A nanobody against a TetR/AcrR family regulator

The surface our nanobody covers is mostly helical, with a short loop and a nonpolar patch bordered by charged side chains. It belongs to a TetR/AcrR family transcriptional regulator from Bacillota. The structures are computed, and every change in binding is a model's estimate rather than a measurement.

Here is the target: MPRFSAGEREIIRQRLMREGERLFAAFGVKKVTVDEIVRATGIAKGTFYTFYPSKEHLYLDIAGNLQLQMWRDMDAFLKEHRALPPRALCKGCFLWMFDELQRYPMLRQADGETADYLYRKLPPEAIEAHTQDDRRELAKLEEFGIRFACGPEIATKALQTLAVAFLNLQQEEADSRQAVMEIILDGVLKELIVDEDH

Here is the starting binder, numbered sequentially rather than by an antibody scheme: QVQLAESGGGLVQAGGSLRLSCAASGRLSGFWFMGWFRQAPGKERDFVAGIEISTGTTYYADSVKGRFTITRDNYKNTLYLQMDSLKPEDTAVYYCKGLLRGRNSDDDNDVWGQGTLVTVSS

The predicted pose of the binder on its target:
């Protein structure tokens, strides 16, 4: 049935991911059409549907792949700065990840309107699986001496809430945004992280 | 790119004091965190003391707590480490480190000084 070998299908899939990312970053998932994606990729529209049921499924696959890259970047940061005190390490990690977000414009543009749109178009299970990866990745912080006083469930939800709030600061000047993030992180991390200096 | 230069190292008797300086070529507010690390012969670089630039929150390794004090002078763009009650175990090359705010063109968000040798004789 498939006219492409497994290797050929992987090449096409990578091309879809690359061109989809470019289009979604430039125009957002709502405005991009399958016709535009297939034209940019150089495939037939019917071939697109052998890979993804919709552009929104492609969007989630791209977003998941970009998030995995950001988690790998986070792991590299933690290894490089492992000698820092745990609270400073955690704060530095989140500040650095927010700066890193500039390398991922599709993820940086993801806001509440994008989330509402995707919830209308996709099964909730697909979106929820994406959210559960945050808990797994944040649990890795304990390998670097970062211990959460309230347990990982509450800590994950607190940090996810902060991430949303910080995305709302993207319109602010960089110096002001940085100062606000540092203040809020200082207050939150004082409560979330067990301070072993006591 | 901002550079860091340490000074104030030297030879001192156990129980003595030294003050290390780390002069930045730019404003300290370009960093969100600065600190001192040390490397004894044959060992890894270990954290000694640090300060968050905006809040002034300080951190100390257990081995130096109560003996060392980190401070900064925003006018002189200089970080200090006052080392009191020195022990032979404090013998090391001391490095100043700064973590830059924002993202540079690559992954080099850290700035290290060249190091200054502290030798504590018994």
């Amino acid at each position: 049935m498939p006219r492409f070998s497994a290797g050929e299908r992987e090449i096409i899939r990578q091309r879809l991911m690359r061109e989809g990312e470019r289009l979604f970053a430039a125009f957002g998932v709502k405005k991009v059409t399958v016709d535009e994606i297939v034209r940019a990729t150089g495939i037939a529209k019917g071939t697109f549907y052998t890979f993804y049921p919709s552009k929104e499924h492609l969007y989630l696959d791209i977003a998941g792949n970009l998030q995995l890259q950001m988690w790998r970047d986070m792991d590299a940061f933690l290894k490089e700065h492992r000698a820092l005190p745990p609270r400073a390490l955690c704060k530095g990690c989140f500040l650095w990840m927010f700066d890193e977000l500039q390398r991922y414009p599709m993820l940086r543009q993801a806001d509440g309107e994008t989330a509402d749109y995707l919830y209308r178009k996709l099964p909730p299970e697909a979106i929820e699986a994406h959210t559960q990866d945050d808990r797994r990745e944040l649990a890795k912080l304990e390998e670097f001496g970062i211990r959460f006083a309230c347990g990982p469930e509450i800590a994950t939800k607190a940090l996810q809430t902060l991430a949303v709030a910080f995305l709302n600061l993207q319109q602010e000047e960089a110096d002001s945004r940085q100062a606000v993030m540092e203040i809020i992180l200082d207050g939150v991390l004082k409560e979330l992280i067990v301070d072993e200096d006591h | 790119q901002v550079q860091l230069a340490e000074s104030g190292g030297g030879l001192v008797q156990a129980g003595g004091s030294l003050r290390l300086s780390c002069a930045a070529s730019g404003r300290l507010s370009g960093f969100w965190f600065m600190g001192w690390f040390r490397q004894a012969p044959g060992k890894e670089r270990d954290f000694v003391a640090g300060i968050e630039i905006s809040t002034g929150t300080t951190y100390y390794a257990d081995s130096v707590k109560g003996r060392f004090t980190i401070t900064r002078d925003n006018y002189k763009n200089t970080l200090y480490l006052q080392m009191d009650s020195l022990k032979p175990e404090d013998t090391a090359v001391y490095y100043c480190k700064g973590l830059l705010r924002g993202r540079n063109s690559d992954d080099d968000n850290d700035v290290w000084g060249q190091g200054t040798l502290v030798t504590v004789s018994s």

The binder's W32 rests against target K91, G92 and L95, while its F33, F37, F47, Y59 and L99 gather around target A83, L84, P85 and A88. We compare each mutant with the best design so far, the reference, and keep its substitutions only if it comes out ahead.

We begin with R103H in CDR3, a mutant predicted to associate about as readily as the reference. The arginine pairs with target E100 but also sits near the target's own R103. Histidine leaves both for target A174, so lost attraction and relieved repulsion may cancel.

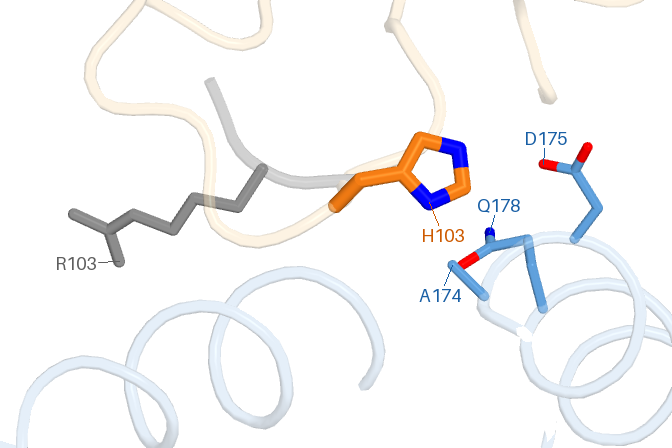
R103H near target A174, D175 and Q178, with the old binder overlaid on the new pose; old side chains are gray, new ones orange and target residues blue. Here and below, any dashes link polar atoms that lie close in one sampled model; a bond that most other predictions lack is treated as absent in the text.

L99F, also in CDR3, appears highly detrimental to predicted binding. The leucine lies against target L84, and with phenylalanine no reliable complex emerges. Both are hydrophobic, so the ring's size or shape is the likely problem.

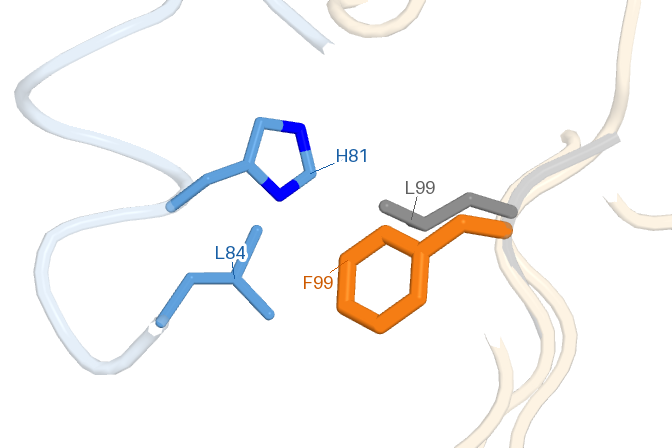
L99F beside target H81 and L84.

The mutant with F33L, E52D, Y59W and L99Y engages the target far less strongly in the model. The original residues cover target L84, P85, A88 and K91, and their replacements cannot be placed with confidence. Another ring at binder position 99 is suspect, though nothing isolates it.

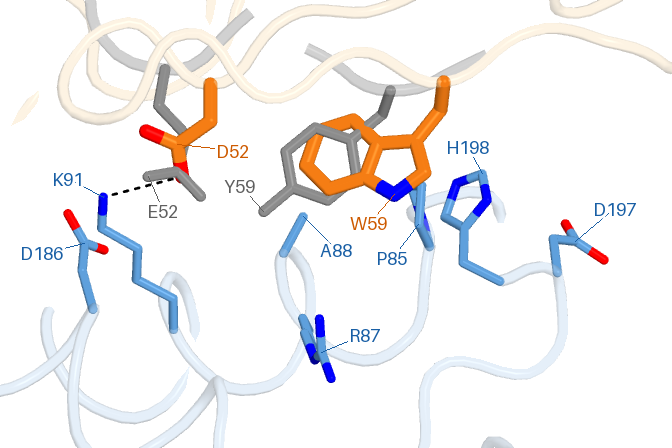
Y59W and E52D around target P85, R87, A88, K91 and D186.

With F33Y, K97E, R103T and D110Q, we expect much poorer association. In the reference, binder F33 touches target L84 and A88, R103 pairs with target E100, and D110 hydrogen-bonds to target H81, which binder K97 grazes. The mutant's docking is too uncertain to assign blame.

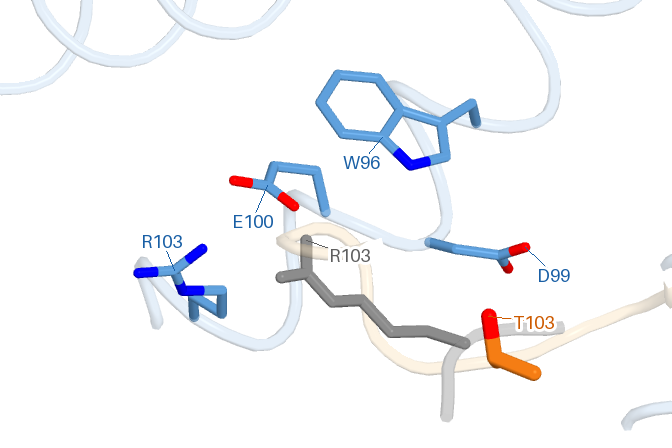
R103T, overlaid on the earlier pose, near target W96, D99, E100 and R103.

Y59H, G102T, R103T and D107G together appear inconsequential for predicted binding. The histidine keeps target P85 but loses A88, and T103 gives up the salt bridge to target E100. Meanwhile binder K97 and N109 take over from D110 in hydrogen bonding to target H81. R103T can evidently be tolerated, at least in this company.

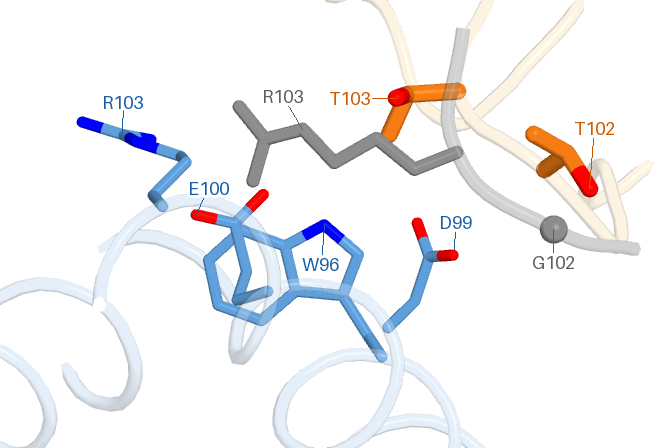
R103T and G102T near target W96, D99, E100 and R103.

The L99Y, N109T mutant is computed to engage less strongly than the reference, and its placement is unresolved. Binder N109 only brushes target W96, whereas L99 sits against target L84, so suspicion again falls on the ring.

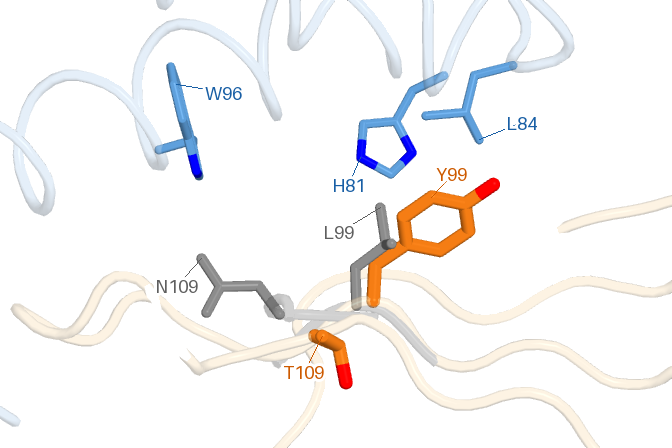
L99Y and N109T near target H81, L84 and W96.

Y59R with N109Q gives a mutant predicted to associate far less readily. Binder Y59, in CDR2, covers target P85 and A88, and arginine would bring positive charge near target R87. That is only a possible cause, with two substitutions and no dependable structure.

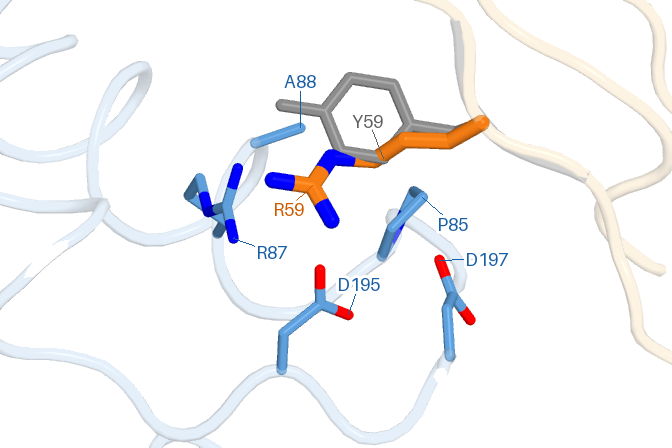
Y59R, overlaid on the earlier pose, near target P85, R87 and A88.

S54E with R101L appears very damaging to modelled binding, and no convincing complex forms. Both original residues hold target E182, the serine by a hydrogen bond and the arginine by a salt bridge. Removing a positive charge while adding a negative one plausibly makes this acidic region repellent.

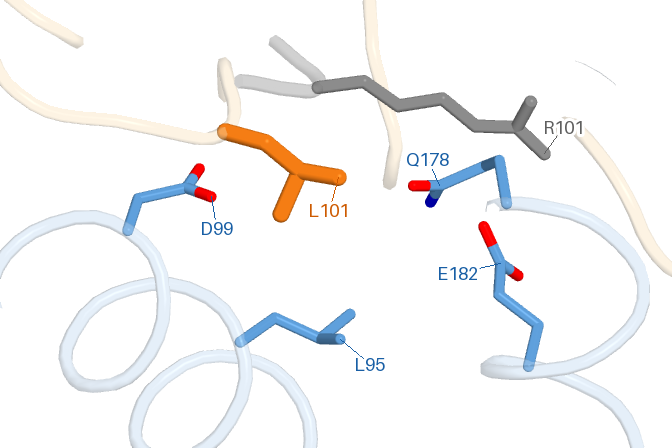
R101L near target L95, D99, Q178 and E182.

Now take E52D alone, in CDR2. This mutant is predicted to engage more strongly and becomes the reference. Aspartate keeps the salt bridge to target K91 and still sits near target D186, while binder T55 gains contact with that D186. Perhaps the shorter acid lets the loop settle closer. Its earlier companions probably caused the four-substitution mutant's loss.

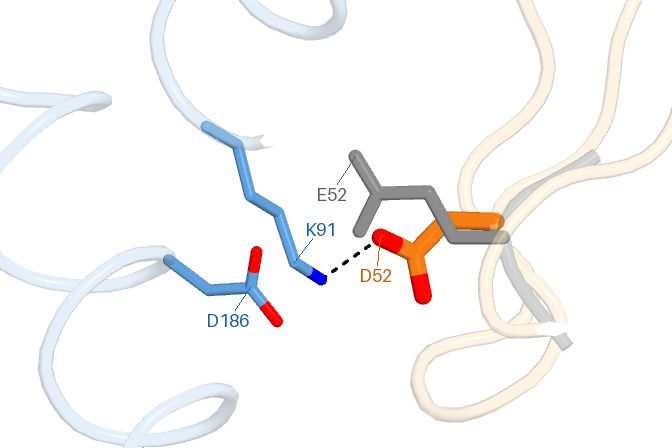
E52D beside target K91 and D186.

D52Y, S54E, N104S and D106M yield a mutant expected to associate much less readily, with no trustworthy docking. Binder N104 and D106 have little or no target contact to lose. Likelier causes are removing target K91's acidic partner and placing glutamate near target E182 and D186.

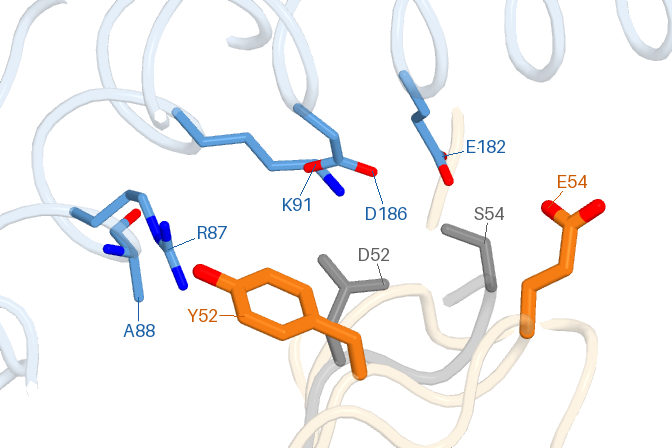
D52Y and S54E, overlaid on the earlier pose, near target K91, E182 and D186.

S54F appears neutral for predicted binding and is not kept. Where serine skims target K91, E182 and D186, phenylalanine reaches the nonpolar A179 and I183. Binder T55 and T57 gain hydrogen bonds to target D186, but F33 loses target P85 and Y59 loses its hydrogen bond to target R87. It looks like an even trade.

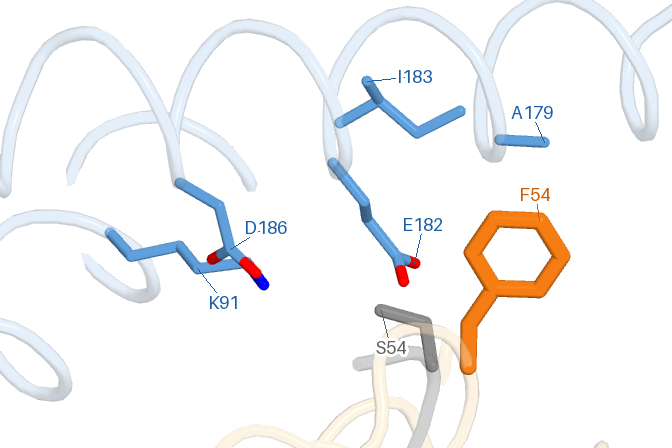
S54F among target K91, A179, E182, I183 and D186.

The T55S, N109Y mutant engages more strongly in the model, and we carry both forward. Binder N109 has no steady partner, but tyrosine lies against target F77, H81 and W96, aromatic neighbours well suited to a ring. Serine loosens contact with target D186, and binder K97 replaces D110 in hydrogen bonding to target H81. The tyrosine is the likelier contributor, though it is not tested alone.

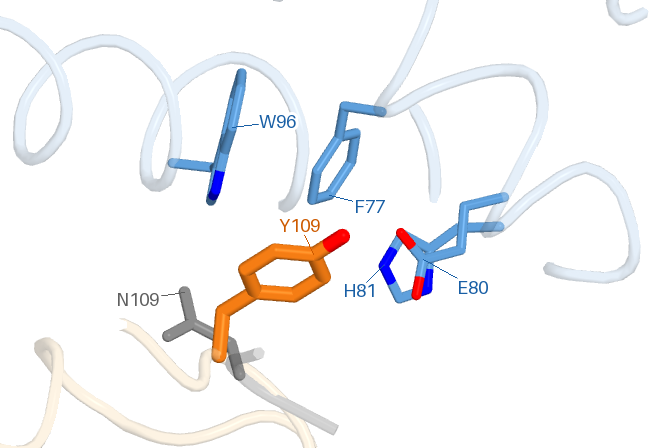
N109Y among target F77, E80, H81 and W96.

F33R, in CDR1, gives a mutant predicted to associate far less readily. The phenylalanine covers target L84, P85 and A88, and with arginine the model finds no settled arrangement. This nonpolar patch presumably offers a buried charge no compensation.

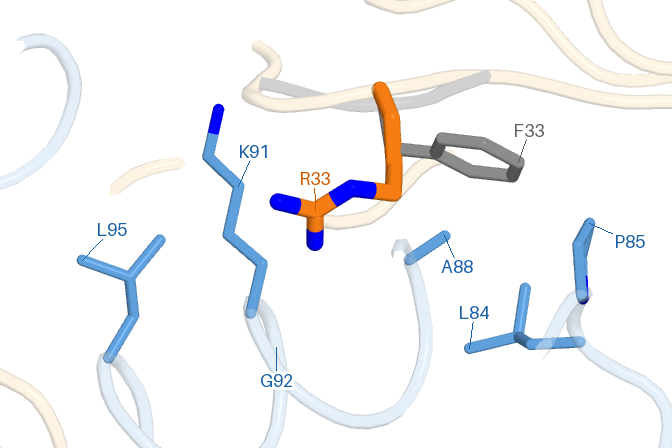
F33R, overlaid on the earlier pose, near target L84, P85, A88 and K91.

F33Y, D52T, K97L and D110A together appear severely detrimental to computed binding, leaving the complex undefined. They alter the ring on that patch, remove the salt bridge to target K91 and replace two partners of target H81. Any of these could matter.

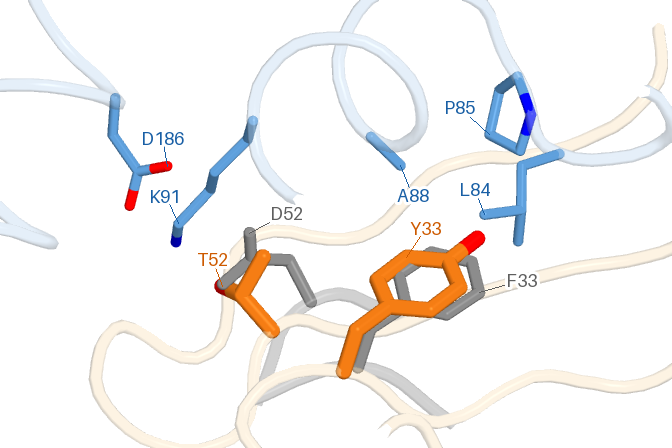
F33Y and D52T near target L84, P85, A88, K91 and D186.

The Y59F mutant is predicted to engage as strongly as the reference, so tyrosine stays. The hydrogen bond to target R87 goes, but the ring touches both R87 and P85. The hydroxyl seems dispensable.

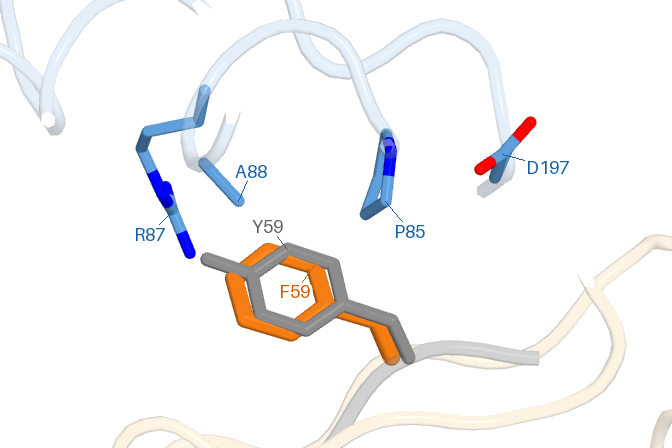
Y59F beside target P85, R87 and A88.

With S54F, R101P, G102I and D110S, we expect readier association, and this mutant becomes the reference. Phenylalanine exchanges serine's hydrogen bonds for contact with target A179, E182 and I183. Proline keeps target Q178 but gives up the salt bridge to E182. Isoleucine settles against target D99, which also gains a salt bridge and a backbone hydrogen bond from binder R103. Serine at 110 removes an acid near target E80. S54F alone was neutral earlier, so the gain probably depends on its companions.

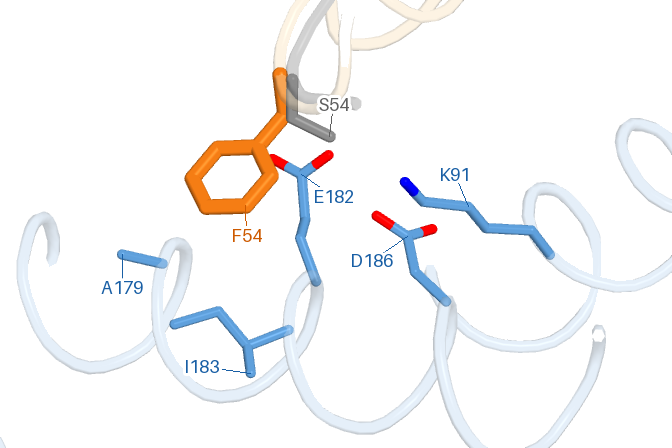
S54F, in the combined mutant, among target K91, A179, E182, I183 and D186.

Y59W with Y109W appears detrimental to predicted binding, and neither is kept. In the reference, binder Y59 hydrogen-bonds to target R87, and Y109 now does so to target D99 and E100. The tryptophans keep contact with target P85 and W96, respectively, but lose these bonds. Since Y59F was tolerated, the cost may lie in bulk or in losing the hydroxyl at 109.

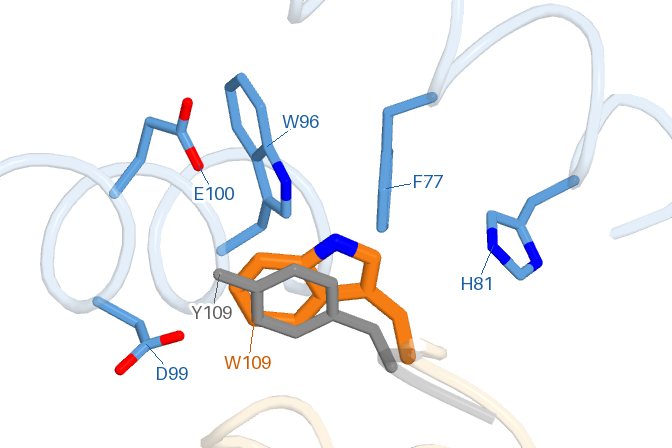
Y109W among target F77, H81, W96, D99 and E100.

The best design therefore carries E52D, S54F, T55S, R101P, G102I, N109Y and D110S. It is predicted to bind far better than the start, with a confidently modelled interface.

Here is its sequence: QVQLAESGGGLVQAGGSLRLSCAASGRLSGFWFMGWFRQAPGKERDFVAGIDIFSGTTYYADSVKGRFTITRDNYKNTLYLQMDSLKPEDTAVYYCKGLLPIRNSDDDYSVWGQGTLVTVSS

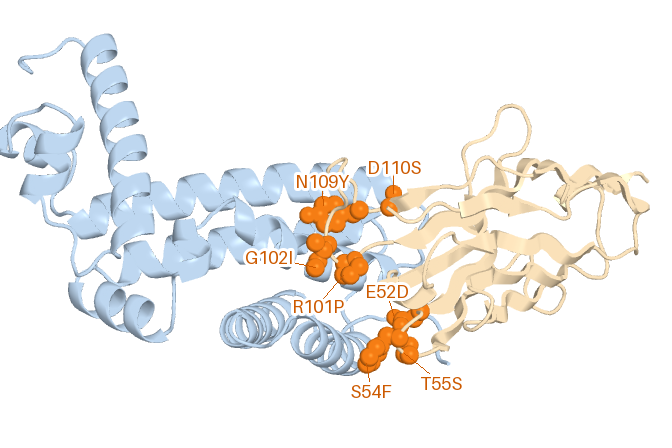
The final complex, with the target pale blue, the binder pale orange and side chains that differ from the start as orange spheres.

So what does this target want? The predictions favor a nonpolar core, with binder F33 and L99 against target L84, and a modest ring at 59 over target P85. Binder W32, F37 and F47 add to this core but were never varied. Around it, they favor a short acid at 52 for target K91, and tyrosine at 109, touching target W96 while hydrogen bonding to its acidic neighbours. Phenylalanine at 54 suits target A179 and I183, with a predicted gain only alongside P101, I102 and S110. The binder's salt bridges from 101 and 103 seem negotiable.

The predictions disfavor rings at binder position 99 and arginine at 33, where every replacement belonged to a losing mutant. On evidence from combined substitutions only, they also argue against losing the acid at 52, putting glutamate at 54, and placing arginine or tryptophan at 59.